# Reading mutations in an antibody against a halobacterial zinc finger protein

The target, a small CPxCG-related zinc finger protein from Halobacteria: MRCPNCGAPTVVFTIPEAVLDAMPETRPGAALCTRCLTVTPVDEPPDETPDWTAVHETFPTDDEAAATVGALLALVDSLALYRSEIEEIARHAESLGVDVMLVLDRLAADDGVDPHFDIDRRRAQLEQLLE

The starting antibody Fv: VH: QVQLVQSGAEVKKPGASVKVSCKASGYTFTDNIINWMRQAPGQGLEWMGWIYTYNGMKTYADKFQGRVTFTLDTSISTAYMELSRLRSDDTAVYYCARFDDTGGRDYFDYWGQGTLVTVSS VL: DVVMTQSPLSLPVTLGQPASISCRSSQSPLQSFVKVVLHWYLQKPGQSPQLLIYLNSNRASGVPDRFSGSGSGTDFTLKISRVEAEDVGVYYCMQVFLGRFTFGQGTKLEIK

Computed backbone of the complex, before any changes:
Amino acid sequence: MRCPNCGAPTVVFTIPEAVLDAMPETRPGAALCTRCLTVTPVDEPPDETPDWTAVHETFPTDDEAAATVGALLALVDSLALYRSEIEEIARHAESLGVDVMLVLDRLAADDGVDPHFDIDRRRAQLEQLLE
Amino acid sequence: QVQLVQSGAEVKKPGASVKVSCKASGYTFTDNIINWMRQAPGQGLEWMGWIYTYNGMKTYADKFQGRVTFTLDTSISTAYMELSRLRSDDTAVYYCARFDDTGGRDYFDYWGQGTLVTVSS
Amino acid sequence: DVVMTQSPLSLPVTLGQPASISCRSSQSPLQSFVKVVLHWYLQKPGQSPQLLIYLNSNRASGVPDRFSGSGSGTDFTLKISRVEAEDVGVYYCMQVFLGRFTFGQGTKLEIK
Repeated sequence: MRCPNCGAPTVVFTIPEAVLDAMPETRPGAALCTRCLTVTPVDEPPDETPDWTAVHETFPTDDEAAATVGALLALVDSLALYRSEIEEIARHAESLGVDVMLVLDRLAADDGVDPHFDIDRRRAQLEQLLE
Repeated sequence: QVQLVQSGAEVKKPGASVKVSCKASGYTFTDNIINWMRQAPGQGLEWMGWIYTYNGMKTYADKFQGRVTFTLDTSISTAYMELSRLRSDDTAVYYCARFDDTGGRDYFDYWGQGTLVTVSS
Repeated sequence: DVVMTQSPLSLPVTLGQPASISCRSSQSPLQSFVKVVLHWYLQKPGQSPQLLIYLNSNRASGVPDRFSGSGSGTDFTLKISRVEAEDVGVYYCMQVFLGRFTFGQGTKLEIK
């Protein structure tokens, strides 16, 4: 599946049950763009665990942890609108052993990633939110 | 008191360039995003793009890509918009506006007074 | 690209009467987890635009409570419960999507 924003390949995943109620739209899956990090809804995600290393070689490998970060990336540019949802999803990722700030730092540093939003600024705002 | 004060009106010939300044005061300049808009006479507002004052990261609206350049002089809290290869339909009032996203706000809260640029042969 | 469509483009209103302005986004809800969010601006004659309503329904500081915003999906409405002379100007809706800003065409409110 190709990204509707930039045309790059996407990783298609199932949204974890634990964060479904935090998503503004209840959809079974999503597609994460491996280049611009745009996340779009998917109604029939495949059963197979996706190759999360297509996003970044150090991306979380546990499927629920990685998918929770994918859900976070869907909302993080809309902090003003989804502040409580973003906090809930980020804390769930942390409860699964994810260092969310490190994941964002690694995405920001990768020349193959060209986010559709200012990832460094949202990372800083998210850090303040979780303190 | 937050203020954005723009440079004065300009009259230009087709093919020339114009550089409009937007001087900020009353807040920490490097904490925000400056947006540029224009408004042709009797017409609506048109977004031209933005620049982060923190790091110079910028986006141009597709219509202006290749003709517009945003720059900063942070030592004097000033943003600049330069539009090249001017045409008569670039005649407009040009506005800068502050976009404060430090609390996740996604709107323009303060606007400059506008700069009339007239392009005529 | 997102297109914002306002209606009406011209709105003559009698003083003290209500006014309503609609705005429609062309953004597809099937392509985003993020709901469409509108801001409303008022440009009074000879002035720069000023923020009126943000995030669909929140009044900006100093905006009278006769102004209200509502809507969801792709359809949004600005209402003025009782129009006053100072409300004359051009009203714009604006949407942000993927770091891009789009204004509606504007609605010119005039007193009959």

VL met a largely nonpolar surface that included target M23, V39, P41, L81 and Y82, while VH faced a charged stretch around target D118, R121 and R122. Numbering is sequential along each chain. All structures and outcomes were computed, and none was confirmed by experiment.

Each mutant was made from and compared with the working design, the best so far.

## 1. VL S32D and V34A

With VL S32D and V34A, the antibody was predicted to bind far less readily. VL S32 had only grazed target P41, whereas VL V34 had rested against target L75, S78 and Y82. The mutant could not be placed reliably, and the effects of added charge and lost bulk could not be separated.

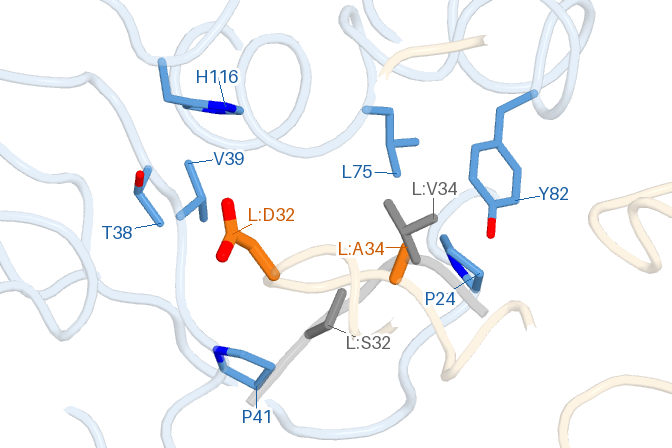
VL S32D and V34A, with old side chains gray, new ones orange, and target residues, including P41, L75 and Y82, blue. Here and below, any dashes link polar atoms that lie close in one sampled model; the discussion ignores those that don't recur across predictions.

## 2. VL S32K

VL S32K was evaluated, and the prediction was strongly unfavorable. No dependable pose emerged, and serine's slight contact with target P41 did not explain so large a loss. The position may have needed a small or uncharged residue.

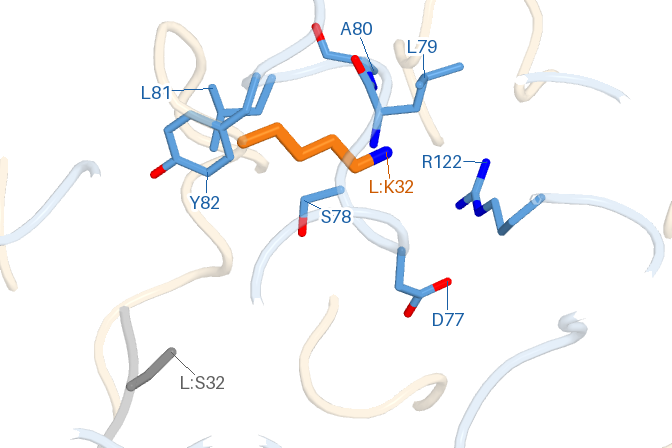
VL S32K laid onto the earlier pose, with target D77, L81 and Y82.

## 3. VL F33Y

VL F33Y made predicted binding much weaker. The phenylalanine had nestled among target I15, M23, R27, A30, V39, T40 and P41, but tyrosine left the pose uncertain. Its extra hydroxyl plausibly lacked room or a hydrogen-bond partner in this mostly hydrophobic pocket.

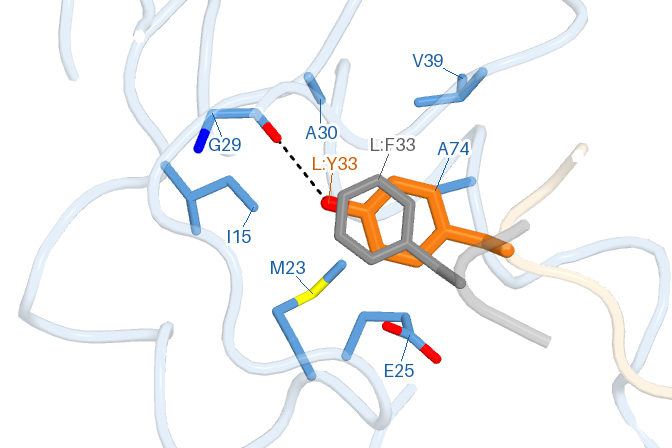
VL F33Y with target I15, M23, A30 and V39.

## 4. VL F33I and L98N

Carrying VL F33I and L98N, the antibody was expected to bind far less readily. Isoleucine removed the pocket's aromatic ring, and asparagine replaced a leucine that had lain against target N5 and H116. Either could have accounted for the lack of a reliable pose.

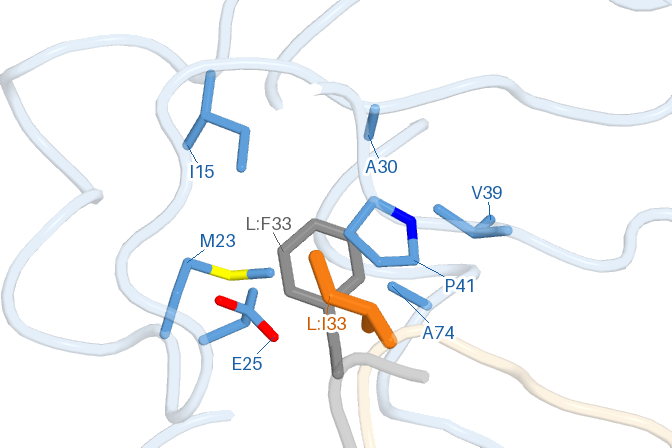
VL F33I with target I15, M23, V39 and P41.

## 5. VL F33S

For VL F33S, the computed verdict was strongly unfavorable. The model found no convincing placement, probably because a small, polar serine could not fill the space between target M23, V39 and P41.

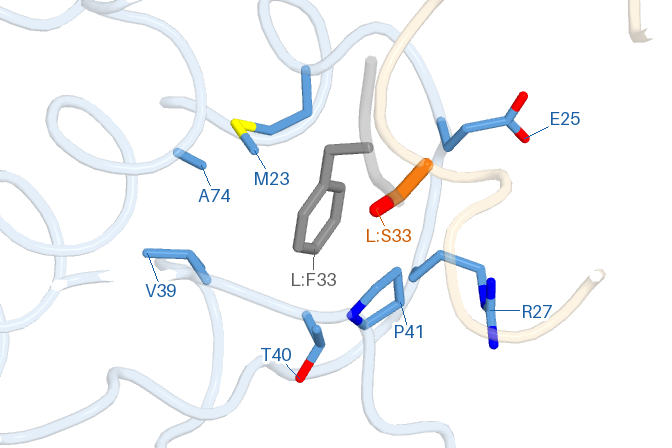
VL F33S laid onto the earlier pose, with target M23, V39 and P41.

## 6. VL V34T

VL V34T greatly weakened modelled binding. Threonine nearly matches valine in shape but trades a methyl for a hydroxyl. That this alone left the pose uncertain suggested that the patch at target L75, S78 and Y82 preferred a nonpolar partner.

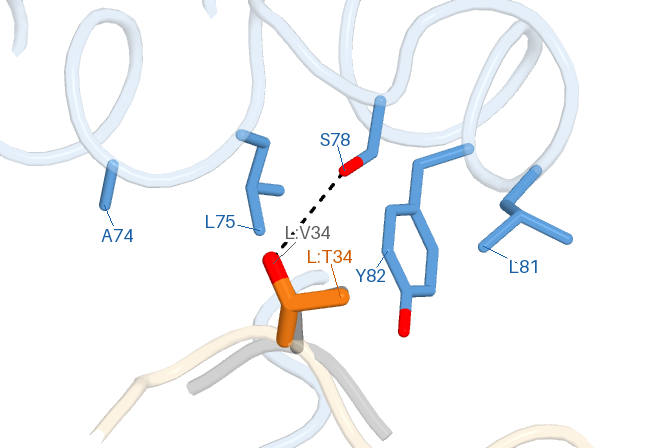
VL V34T with target L75, S78 and Y82.

## 7. VL Q31Y and V34Q

Given VL Q31Y and V34Q, the antibody was predicted to bind far less readily. VL Q31 had merely brushed target T40 and P41, while VL V34 had packed on the patch at target L75. A longer, polar replacement for valine was a plausible cause, but without a trustworthy pose or single mutants, neither change could be blamed.

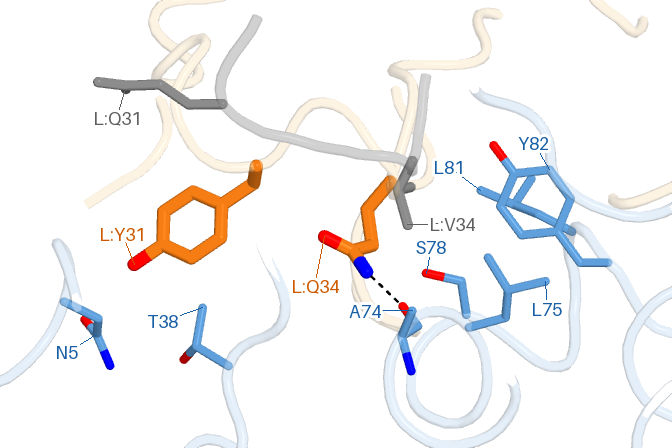
VL V34Q and Q31Y with target T38, L75, S78 and Y82.

## 8. VH F99A and R105P

VH F99A and R105P were assessed together, and the prediction was strongly favorable. Both entered the working design.

VH position 99 made no steady target contact before or after. VH R105 had skimmed target A80, whereas proline packed against target L81. The backbones of VH G103 and target L79 formed a hydrogen bond, VH D101 gained one to target Q125, and VH Y54 met target R121, although VH D106 lost its salt bridge to target R122. Proline restricts the backbone and alanine frees space, so either or both may have settled CDR-H3 into a better shape.

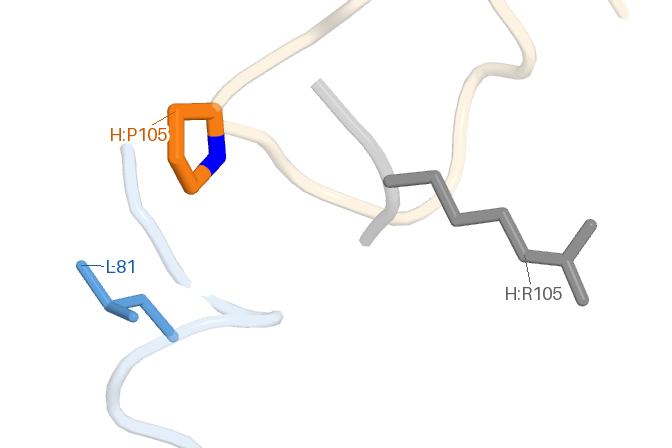
VH R105P with target L81, the old binder laid onto the new pose.

## 9. VL K35S and L98K

VL K35S with L98K made predicted binding much weaker. VL K35 had leaned on target L81 and made a backbone hydrogen bond to target Y82. Serine shortened that side chain, while lysine put a charge where VL L98 had met target N5 and H116. No reliable pose showed which mattered more.

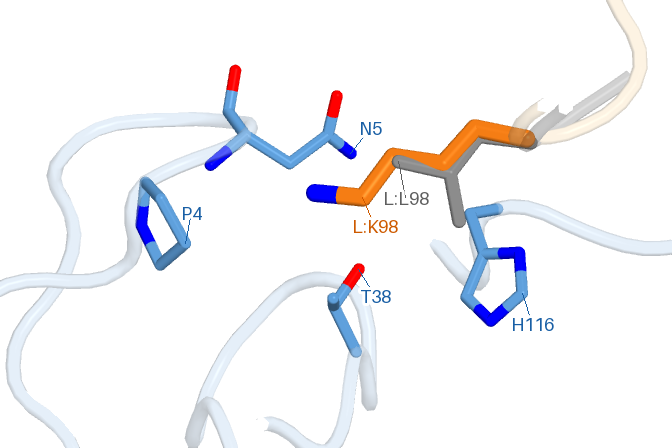
VL L98K laid onto the earlier pose, with target N5, T38 and H116.

## 10. VL F33H

With VL F33H, the antibody was expected to bind far less readily. Histidine still touched target M23, P41 and A74 and added a backbone hydrogen bond with target E25, but lost target I15, R27, A30, V39 and T40. Packing also disappeared between VH Y54 and target R121, and between VL K35 and target L81. A smaller, more polar ring apparently could not substitute for phenylalanine.

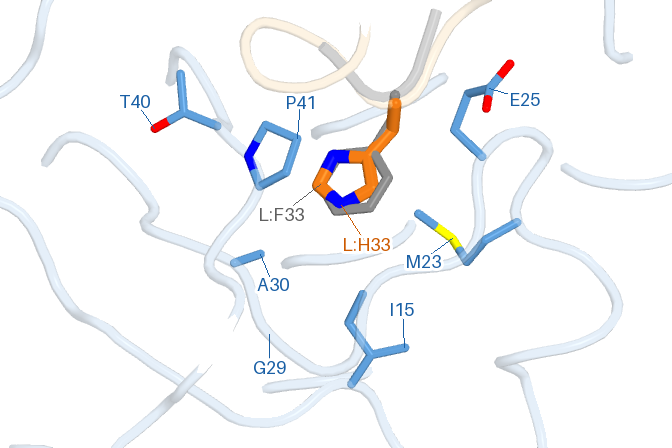
VL F33H with target I15, M23, E25 and P41.

## 11. VH M57K

The computed call on VH M57K was favorable, and it joined the working design. Methionine had packed against target D118, whereas lysine formed a salt bridge with target D114. A flexible, positive side chain likely suited this acidic loop better. Elsewhere, VH P105 reached target S78 and VH D106 regained its bridge to target R122, while VH Y54 slipped off target R121.

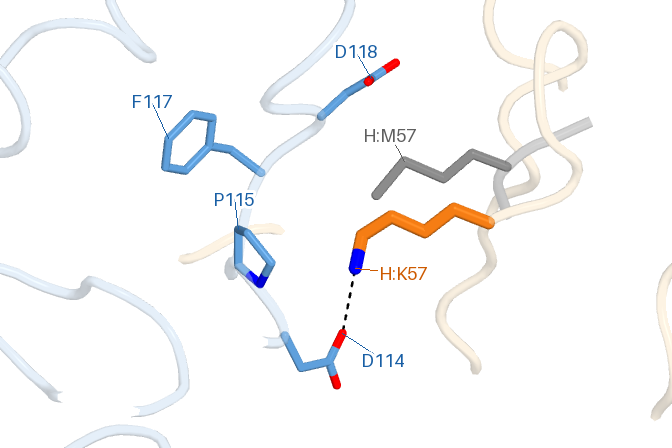
VH M57K with target D114, P115 and D118.

## 12. VH D101E and G104I

VH D101E with G104I sharply weakened modelled binding. The aspartate had packed against target R121, but glutamate found no steady partner. Isoleucine touched target A80 in place of glycine's backbone hydrogen bond to it.

VH G103 also lost its bond with target L79, and VH P105 left target S78 and L81. New contacts from VH Y54 to target D118 and R121 did not compensate. Added bulk at either position may have displaced the loop.

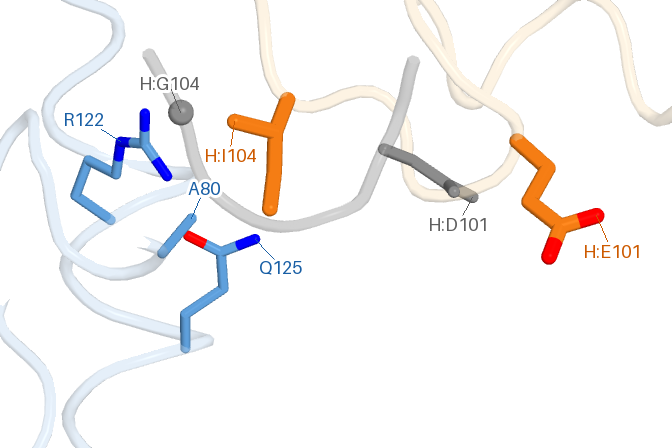
VH G104I and D101E with target A80, R122 and Q125, the old binder laid onto the new pose.

## 13. VH Y52S

After VH Y52S, the antibody was predicted to bind more readily, and the mutation was carried forward. Tyrosine had lain against target D118 and R121, whereas serine hydrogen-bonded to that aspartate. VH I33 now packed on target D118, and VH W50 on target F117 and D118. The smaller side chain seemingly supplied a polar partner while letting its neighbors approach.

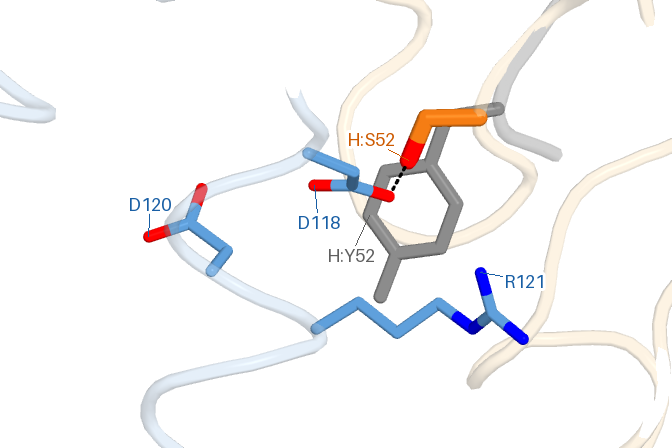
VH Y52S with target D118, D120 and R121.

## 14. VH A99W and VL K35S

VH A99W and VL K35S drew a strongly unfavorable prediction. The alanine had grazed target R121, and tryptophan made no lasting target contact. Serine kept the backbone hydrogen bond to target Y82 and added another, but gave up lysine's packing on target L81.

Among other shifts, VH D101 gained salt bridges to target R121 and R122, while VH G103 lost its bond to target L79 and VH W50 left target F117. Crowding of CDR-H3, lost VL packing, or both could have outweighed the gains.

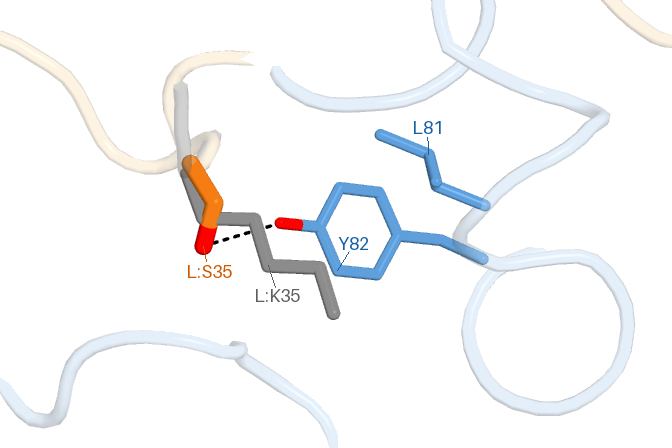
VL K35S with target L81 and Y82.

## The resulting design and what the target favored

The best design carried VH Y52S, M57K, F99A and R105P, and its predicted binding ranked far above the start.

Its sequence: VH: QVQLVQSGAEVKKPGASVKVSCKASGYTFTDNIINWMRQAPGQGLEWMGWISTYNGKKTYADKFQGRVTFTLDTSISTAYMELSRLRSDDTAVYYCARADDTGGPDYFDYWGQGTLVTVSS VL: DVVMTQSPLSLPVTLGQPASISCRSSQSPLQSFVKVVLHWYLQKPGQSPQLLIYLNSNRASGVPDRFSGSGSGTDFTLKISRVEAEDVGVYYCMQVFLGRFTFGQGTKLEIK

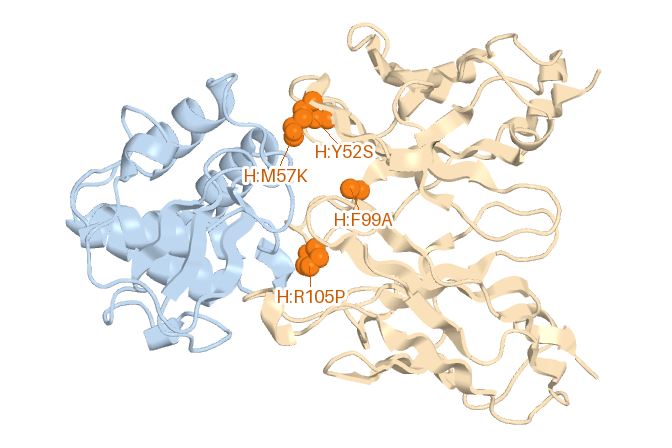
The final complex, with the target pale blue, the binder pale orange and side chains differing from the start as orange spheres.

In VL, the predictions favored phenylalanine at 33 for the hydrophobic pocket, nonpolar valine at 34 and small, neutral serine at 32. Keeping VL K35 against target L81 and VL L98 against target N5 and H116 also looked preferable, though only paired mutations tested them.

In VH, they favored a small hydrogen-bond donor at 52 for target D118, a positive charge at 57 for target D114, and alanine at 99 together with proline at 105, with VH G103 and G104 bonding to the backbone of target L79 and A80. They argued against polar replacements at VL 33 and 34, charge at VL 32 and, less certainly, extra bulk at VH 99, 101 or 104.